# Fitting a minibinder to arsenate reductase

Arsenate reductase is a bacterial enzyme that converts arsenate to arsenite. The site addressed here was a patch of loops and neighboring helices, with serines and threonines in the middle, an exposed leucine to one side, and lysines and arginines scattered across it.

Target sequence: MLLICYPKCSTCQKAKKWLDGKDIAYTERNIAEENPTYEELKEWYEKSGLPLKKFFNTSGLLYKSMQLKDKLPGMGEEEQLKLLATDGMLVKRPLVVDGDTVLTGFREVEWTEKLLS

Starting minibinder, 93 residues: GPTEGYTLREVIEWLEDYLRDPDIEFTEELAEDFLSNFLEALLLFRRRGLLSTRDVERIFRRMHRKLKRVVAGDPAVSREAEEVLAYFIDFIQ

Predicted starting complex, target first:
Amino acid sequence: MLLICYPKCSTCQKAKKWLDGKDIAYTERNIAEENPTYEELKEWYEKSGLPLKKFFNTSGLLYKSMQLKDKLPGMGEEEQLKLLATDGMLVKRPLVVDGDTVLTGFREVEWTEKLLS
Amino acid sequence: GPTEGYTLREVIEWLEDYLRDPDIEFTEELAEDFLSNFLEALLLFRRRGLLSTRDVERIFRRMHRKLKRVVAGDPAVSREAEEVLAYFIDFIQ
């Protein structure tokens, strides 16, 4: 299982605490230092079944400073995937990739259903 | 960095406007995500020497009080704000 985090993010720490408490093994990747590539994001998006907006860190400073709330509706999916690949701070974290399971953001009920069942 | 080209006041006001956005429905998850990202922004200004540790704590607690008004005093939001502050205290150690 791949866990992509920003190491100083409080929600990432909460997710790691939950995974450790369940004895779930994972490989941690720093989202800022080893940001997701376009190819990775495209694959994860297509596997996830999630709306592409779920891959954006919509509460983040970079999302706000780039005015993406107003701009995303006019962008095609390829343009959005390329944008996400430009800076890991645009990408929603924590991000889990485990086979065909892709999860964005820590939600204990969802993570229980998808990772423990 | 993500704060280059912006004043602290502009960033704070812009993030506070997030709370007033009628298109945003705050769930427990979104509230925690907002608080976590807001703290990250404050820490970037602290790294630039524009905020003291006390300033960061004061500004964050002010934003938390505003968020409580938006979510009608949801106890889960209060718990999450304290968790985010606890992370901040550990981070600056």

All structures and effects on binding described here were computed, not measured.

In the starting model, the binder's helix 1 lay against the target's L61, K64 and S65, and the following loop reached target K69. Helix 2 crossed the site, meeting target S10, S59, K92 and R93, while helix 4 lay along the target's stretch from K8 to K14. Each round tested a variant of the incumbent, the best design up to that point.

## Around the target's S59 loop

Round 1 tried Y18Q+S36V, under which the interface was predicted to become far weaker. Y18, in the binder's helix 1, had hydrogen-bonded to target S59 and rested against K64, while S36, in helix 2, had hydrogen-bonded to target S10. The variant could not be placed reliably on the target. Losing either the aromatic ring or the serine hydroxyl could have been responsible, and neither mutation was kept.

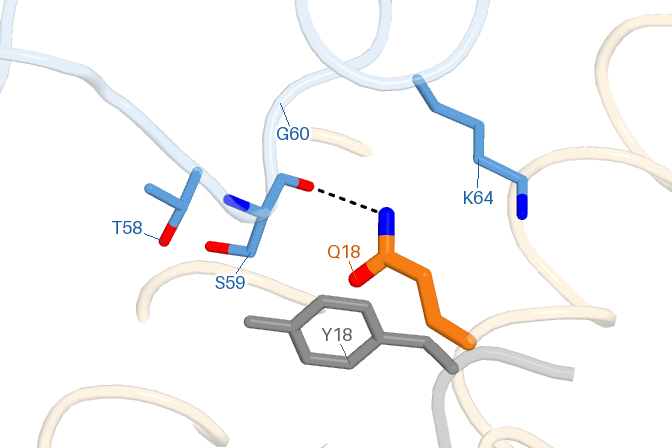
Y18Q near target S59 and K64, with the old side chain in gray, the new one in orange and target residues in blue. Here and below, any dashes link polar atoms that lie close in one sampled model; only those that persist from model to model count as bonds in the text.

In round 2, D33H seemed, in the model, to strongly disfavor complex formation relative to the incumbent. The helix 2 aspartate had formed a salt bridge with target K92. Histidine is bulkier and mostly neutral, so it probably could not fill that role, though no trustworthy structure emerged to confirm this. D33 stayed.

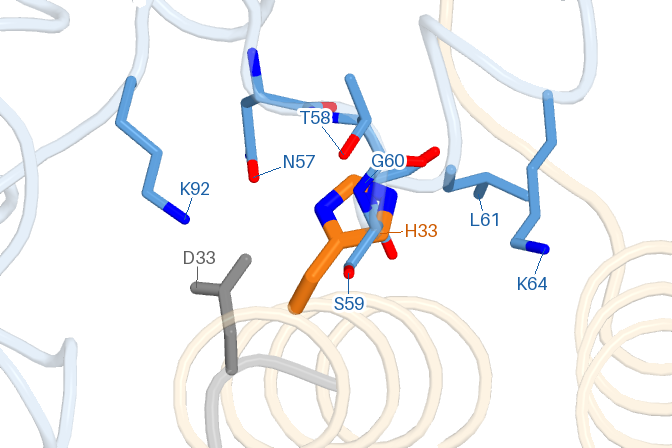
D33H, with the variant laid onto the earlier design's pose, near target N57, S59 and K92.

## The rim near target K14 and K69

Round 3 tested E32L in helix 2, and the model reported essentially unaltered binding. The glutamate had touched target T11 and paired with K14; leucine lay against both, with no charge to offer. Binder E83 also lost its salt bridge to K14, which suggests that these ion pairs contributed little or that the new packing compensated. The incumbent stood.

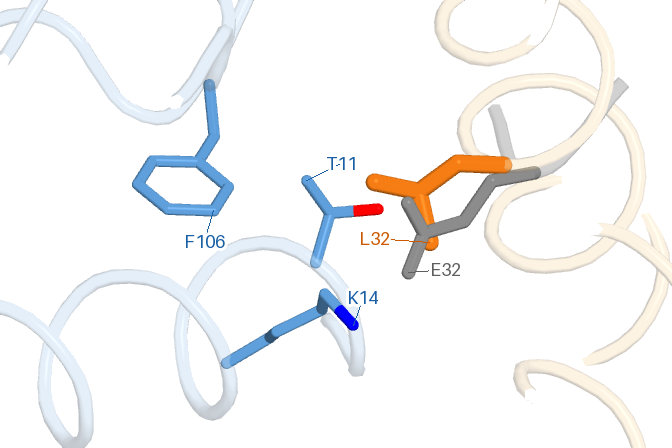
E32L beside target T11, K14 and F106.

Given V84L in round 4, the model expected much the same binding. The longer helix 4 side chain settled against target S10, which valine had only grazed. Meanwhile, binder S36 shifted its hydrogen bonding from target S10 to T11, and binder Y87 traded contact with S10 for K17. This looked like a reshuffling with no net gain, and V84 remained.

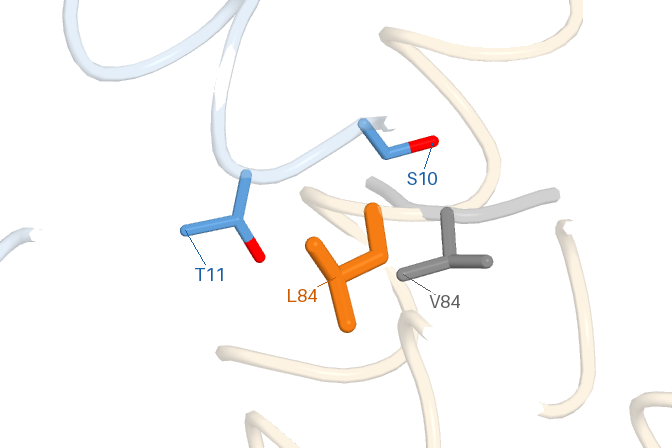
V84L beside target S10 and T11.

Following D21S+L30F+E83R in round 5, the complex showed severely impaired predicted binding. Binder D21, in the loop, had paired with target K69, and E83, in helix 4, with target K14. L30, in helix 2, had only brushed target S59. The variant had no dependable modelled position, so the lost acids, an arginine facing a lysine and a bulky ring at position 30 were all possible causes. The set was discarded.

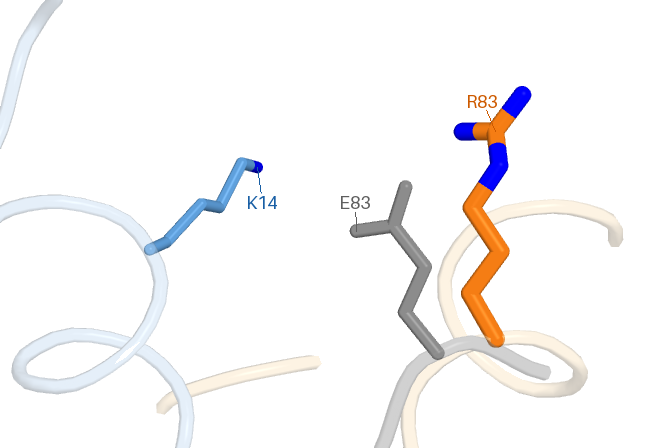
E83R beside target K14.

## The flanks at target K64 and K8

Round 6 concerned D17E+L44V+Y87F, and predicted binding improved. In helix 1, D17 had made no lasting contact, whereas glutamate, one carbon longer, reached target K64 and formed a salt bridge. V44, in helix 2, just approached target K8. In helix 4, F87 kept the tyrosine's contacts with target K8, S10 and Q13 and added C9.

Elsewhere, binder P2 met target M89 and binder E29 paired with target K92. The new ion pairs offered a plausible explanation, but no mutation could be credited alone. All three entered the new incumbent.

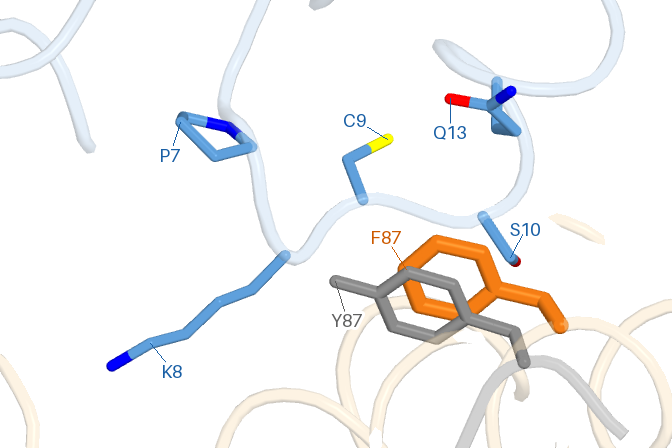
Y87F among target K8, C9, S10 and Q13.

Under I24M+F34E, in round 7, the modelled interface became far weaker. Binder I24, in the loop, had scarcely reached target K69, and F34, in helix 2, had only skimmed target S59. Such marginal contacts did not explain the result, and the variant gave no reliable complex. Perhaps a charge in place of phenylalanine disturbed the binder's own hydrophobic packing. Both mutations were dropped.

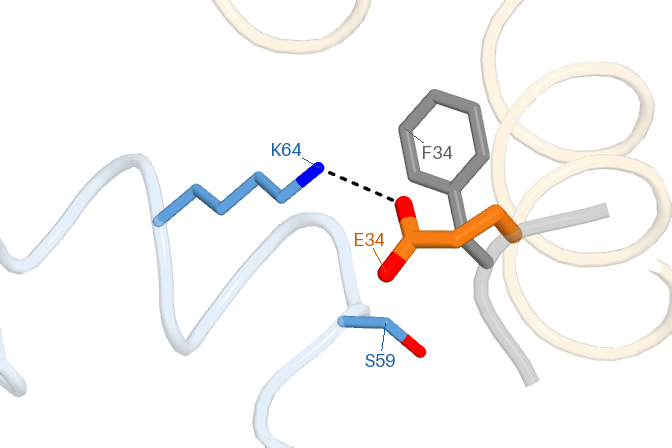
F34E near target S59 and K64.

Round 8 brought R47D, which was predicted to strongly favor complex formation relative to the incumbent. The helix 2 arginine had held its positive charge close to target K8. Aspartate instead lay against that lysine and formed a salt bridge, and binder V44 closed in on K8 too. Turning repulsion into attraction was the likely reason for the gain, and because the mutation came alone, the credit was its own. It was carried forward.

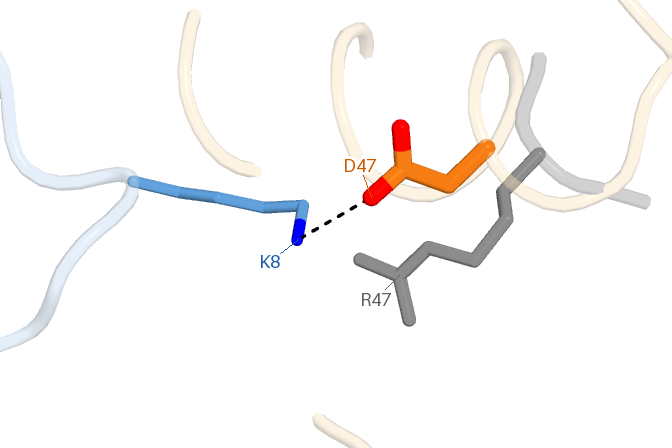
R47D beside target K8.

## Near target S10 and S59

For L15Y+F88R in round 9, the model reported improved binding. In helix 1, L15 had leaned on target L61, whereas tyrosine hydrogen-bonded to the backbone of target S59. In helix 4, R88 preserved the phenylalanine's packing against target S10 and added hydrogen bonds to S10 and T11, although it sat near the positive K14. Both mutations offered polar groups to a polar surface, so either might have helped. The pair joined the incumbent.

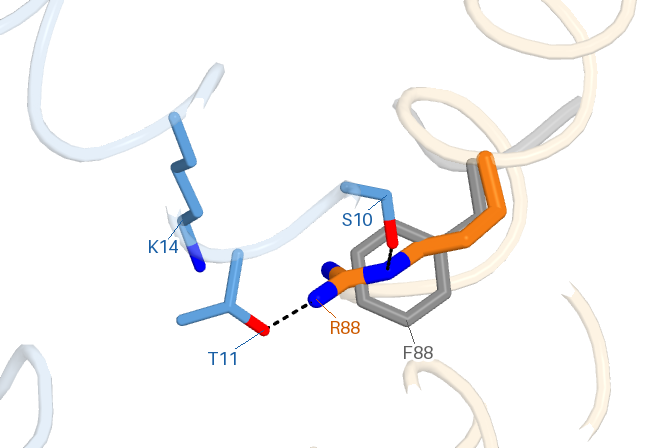
F88R beside target S10, T11 and K14.

Given P2D+R88Y in round 10, the model expected diminished binding. In the binder's N-terminal loop, aspartate touched target M89 as proline had. Y88 still lay against target S10 but lacked arginine's hydrogen bonds, and binder S36 lost its bond to the side chain of target T11. The cost could have come from the tyrosine or from giving up proline's rigidity. Neither mutation was retained.

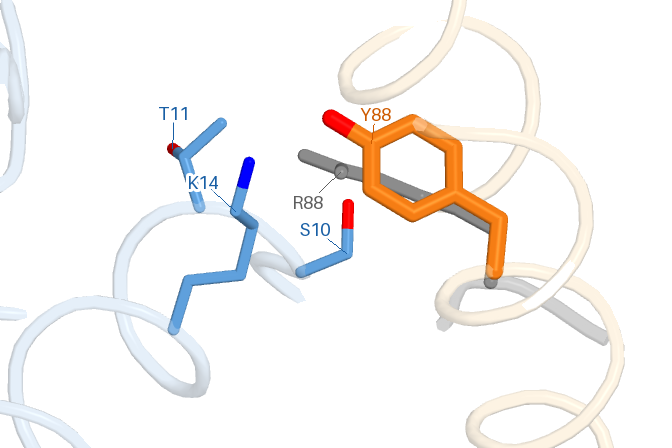
R88Y beside target S10, T11 and K14.

## Helix 2 and the loop before it

Following E29D in round 11, predicted binding was about unchanged. Near the start of helix 2, glutamate had formed salt bridges with target K54 and K92. The shorter aspartate let go of K54 but kept K92 and still rested against target R107, suggesting that the K54 pairing was dispensable. The incumbent kept E29.

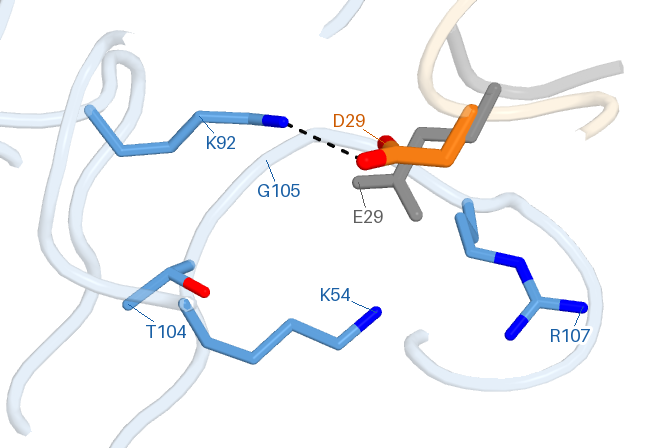
E29D among target K54, K92 and R107.

Round 12 concerned D21E+N37R, and computed binding worsened. In the loop, E21 preserved the salt bridge to target K69. In helix 2, N37 had fitted against target S59 and G60 while hydrogen-bonding to N57 and S59. Arginine lost those bonds and brought a positive charge close to target R93. That made N37R the likelier cause, though it was not tested alone. The pair was rejected.

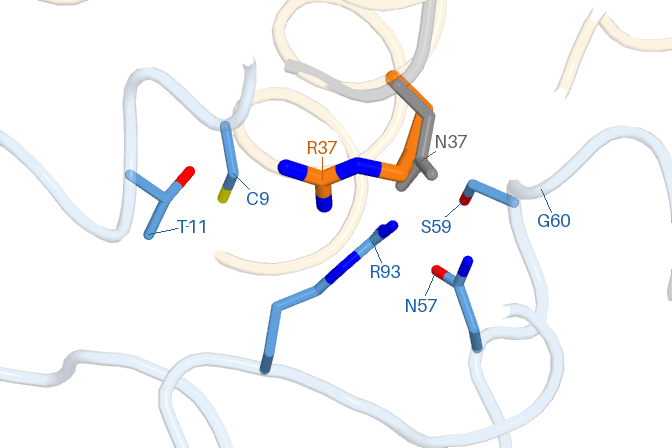
N37R among target N57, S59, G60 and R93.

Under D21Q, in round 13, the predicted interface was neither stronger nor weaker. The neutral glutamine replaced the loop's salt bridge to target K69 with a hydrogen bond, and binder D33 and N37 lost hydrogen bonds to target S59. A charge at position 21 thus appeared optional, perhaps because binder D23 was also within reach of K69. D21 stayed in place.

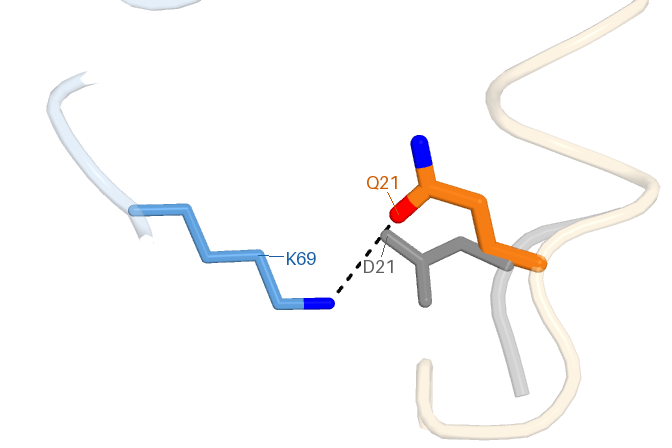
D21Q beside target K69.

## Facing target C9, S10 and T11

In round 14, S36D+F91I was computed to strongly disfavor complex formation relative to the incumbent. Binder S36 had hydrogen-bonded to the backbones and side chains of target S10 and T11. Aspartate kept most of this bonding but pressed a larger, charged group against target C9, S10 and T11.

In helix 4, F91 had covered target K8, C9, S10 and Q13, whereas isoleucine reached only S10. Burying a charge, losing the broad ring, or both might account for the drop. The incumbent was retained.

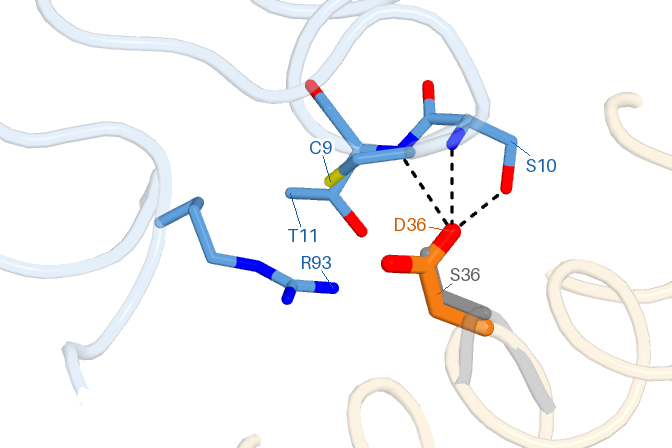
S36D among target C9, S10, T11 and R93.

For P2H+R88Y in round 15, the model reported impaired binding. Histidine gave up proline's contact with target M89 and only grazed target L61 and D87. Y88 again touched target S10 without hydrogen-bonding. The resemblance to round 10 cast suspicion on the tyrosine, but both variants had also removed P2, so the causes could not be separated. This pair was also set aside.

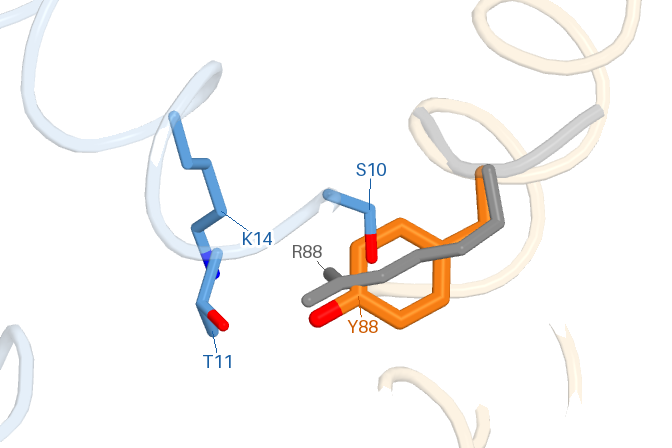
R88Y near target S10, T11 and K14.

Given R88M in round 16, the model expected roughly unaltered binding. Methionine made only a glancing contact with target S10, giving up arginine's hydrogen bonds but also removing its charge from beside target K14. Binder F87 gained contact with S10. These effects may have cancelled, so lost hydrogen bonds at position 88 were unlikely to explain rounds 10 and 15 by themselves. R88 remained.

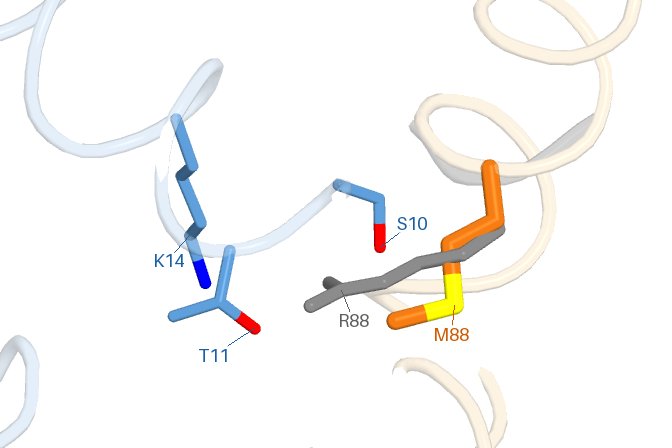
R88M beside target S10, T11 and K14.

## The whole interface

The best design overall was the incumbent from round 9, carrying L15Y+D17E+L44V+R47D+Y87F+F88R. It was predicted to bind far better than the starting design, and its interface was modelled with confidence.

Final sequence: GPTEGYTLREVIEWYEEYLRDPDIEFTEELAEDFLSNFLEALLVFRDRGLLSTRDVERIFRRMHRKLKRVVAGDPAVSREAEEVLAFRIDFIQ

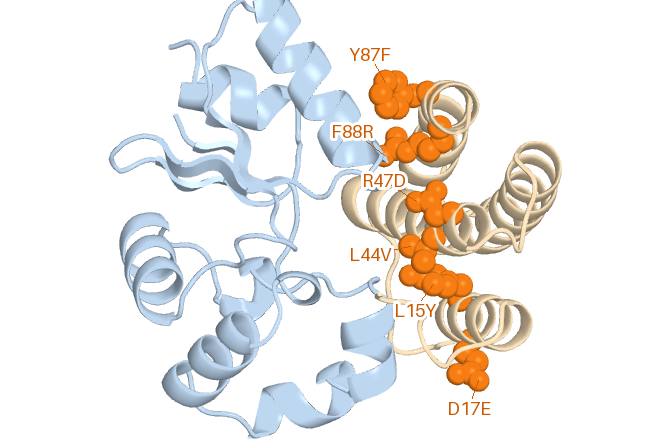
The final complex, with the target in pale blue, the binder in pale orange and side chains that differ from the start as orange spheres.

The predictions favored a binder that met this target's positive charges with acids. The clearest case was binder D47 opposite target K8, followed by D33 opposite K92. Binder E17 and E40 fitted the same pattern, pairing with target K64 and R93, although neither was tested alone. Other acids were more forgiving: position 21 tolerated glutamine, 29 a shorter acid and 32 leucine.

In the middle of the site, the favored design used compact, neutral hydrogen-bonding residues, with binder S36 at target S10 and T11 and binder N37 at target N57 and S59. Aromatic rings flanked them. Binder W14 covered target L61, K64 and S65, Y15 reached the target's S59 backbone, and F87 and F91 lay along the target's K8 to K14 stretch. Support for these choices came from modelled contacts and combined mutations. Binder position 88 accepted arginine or methionine about equally.

The predictions argued against arginine at binder position 47 and histidine at 33. More tentatively, because the mutations came in groups, they disfavored arginine at 37 or 83, valine or aspartate at 36, and removing the rings at 18, 34 or 91. Tyrosine at 88 combined with loss of P2 also lowered predicted binding.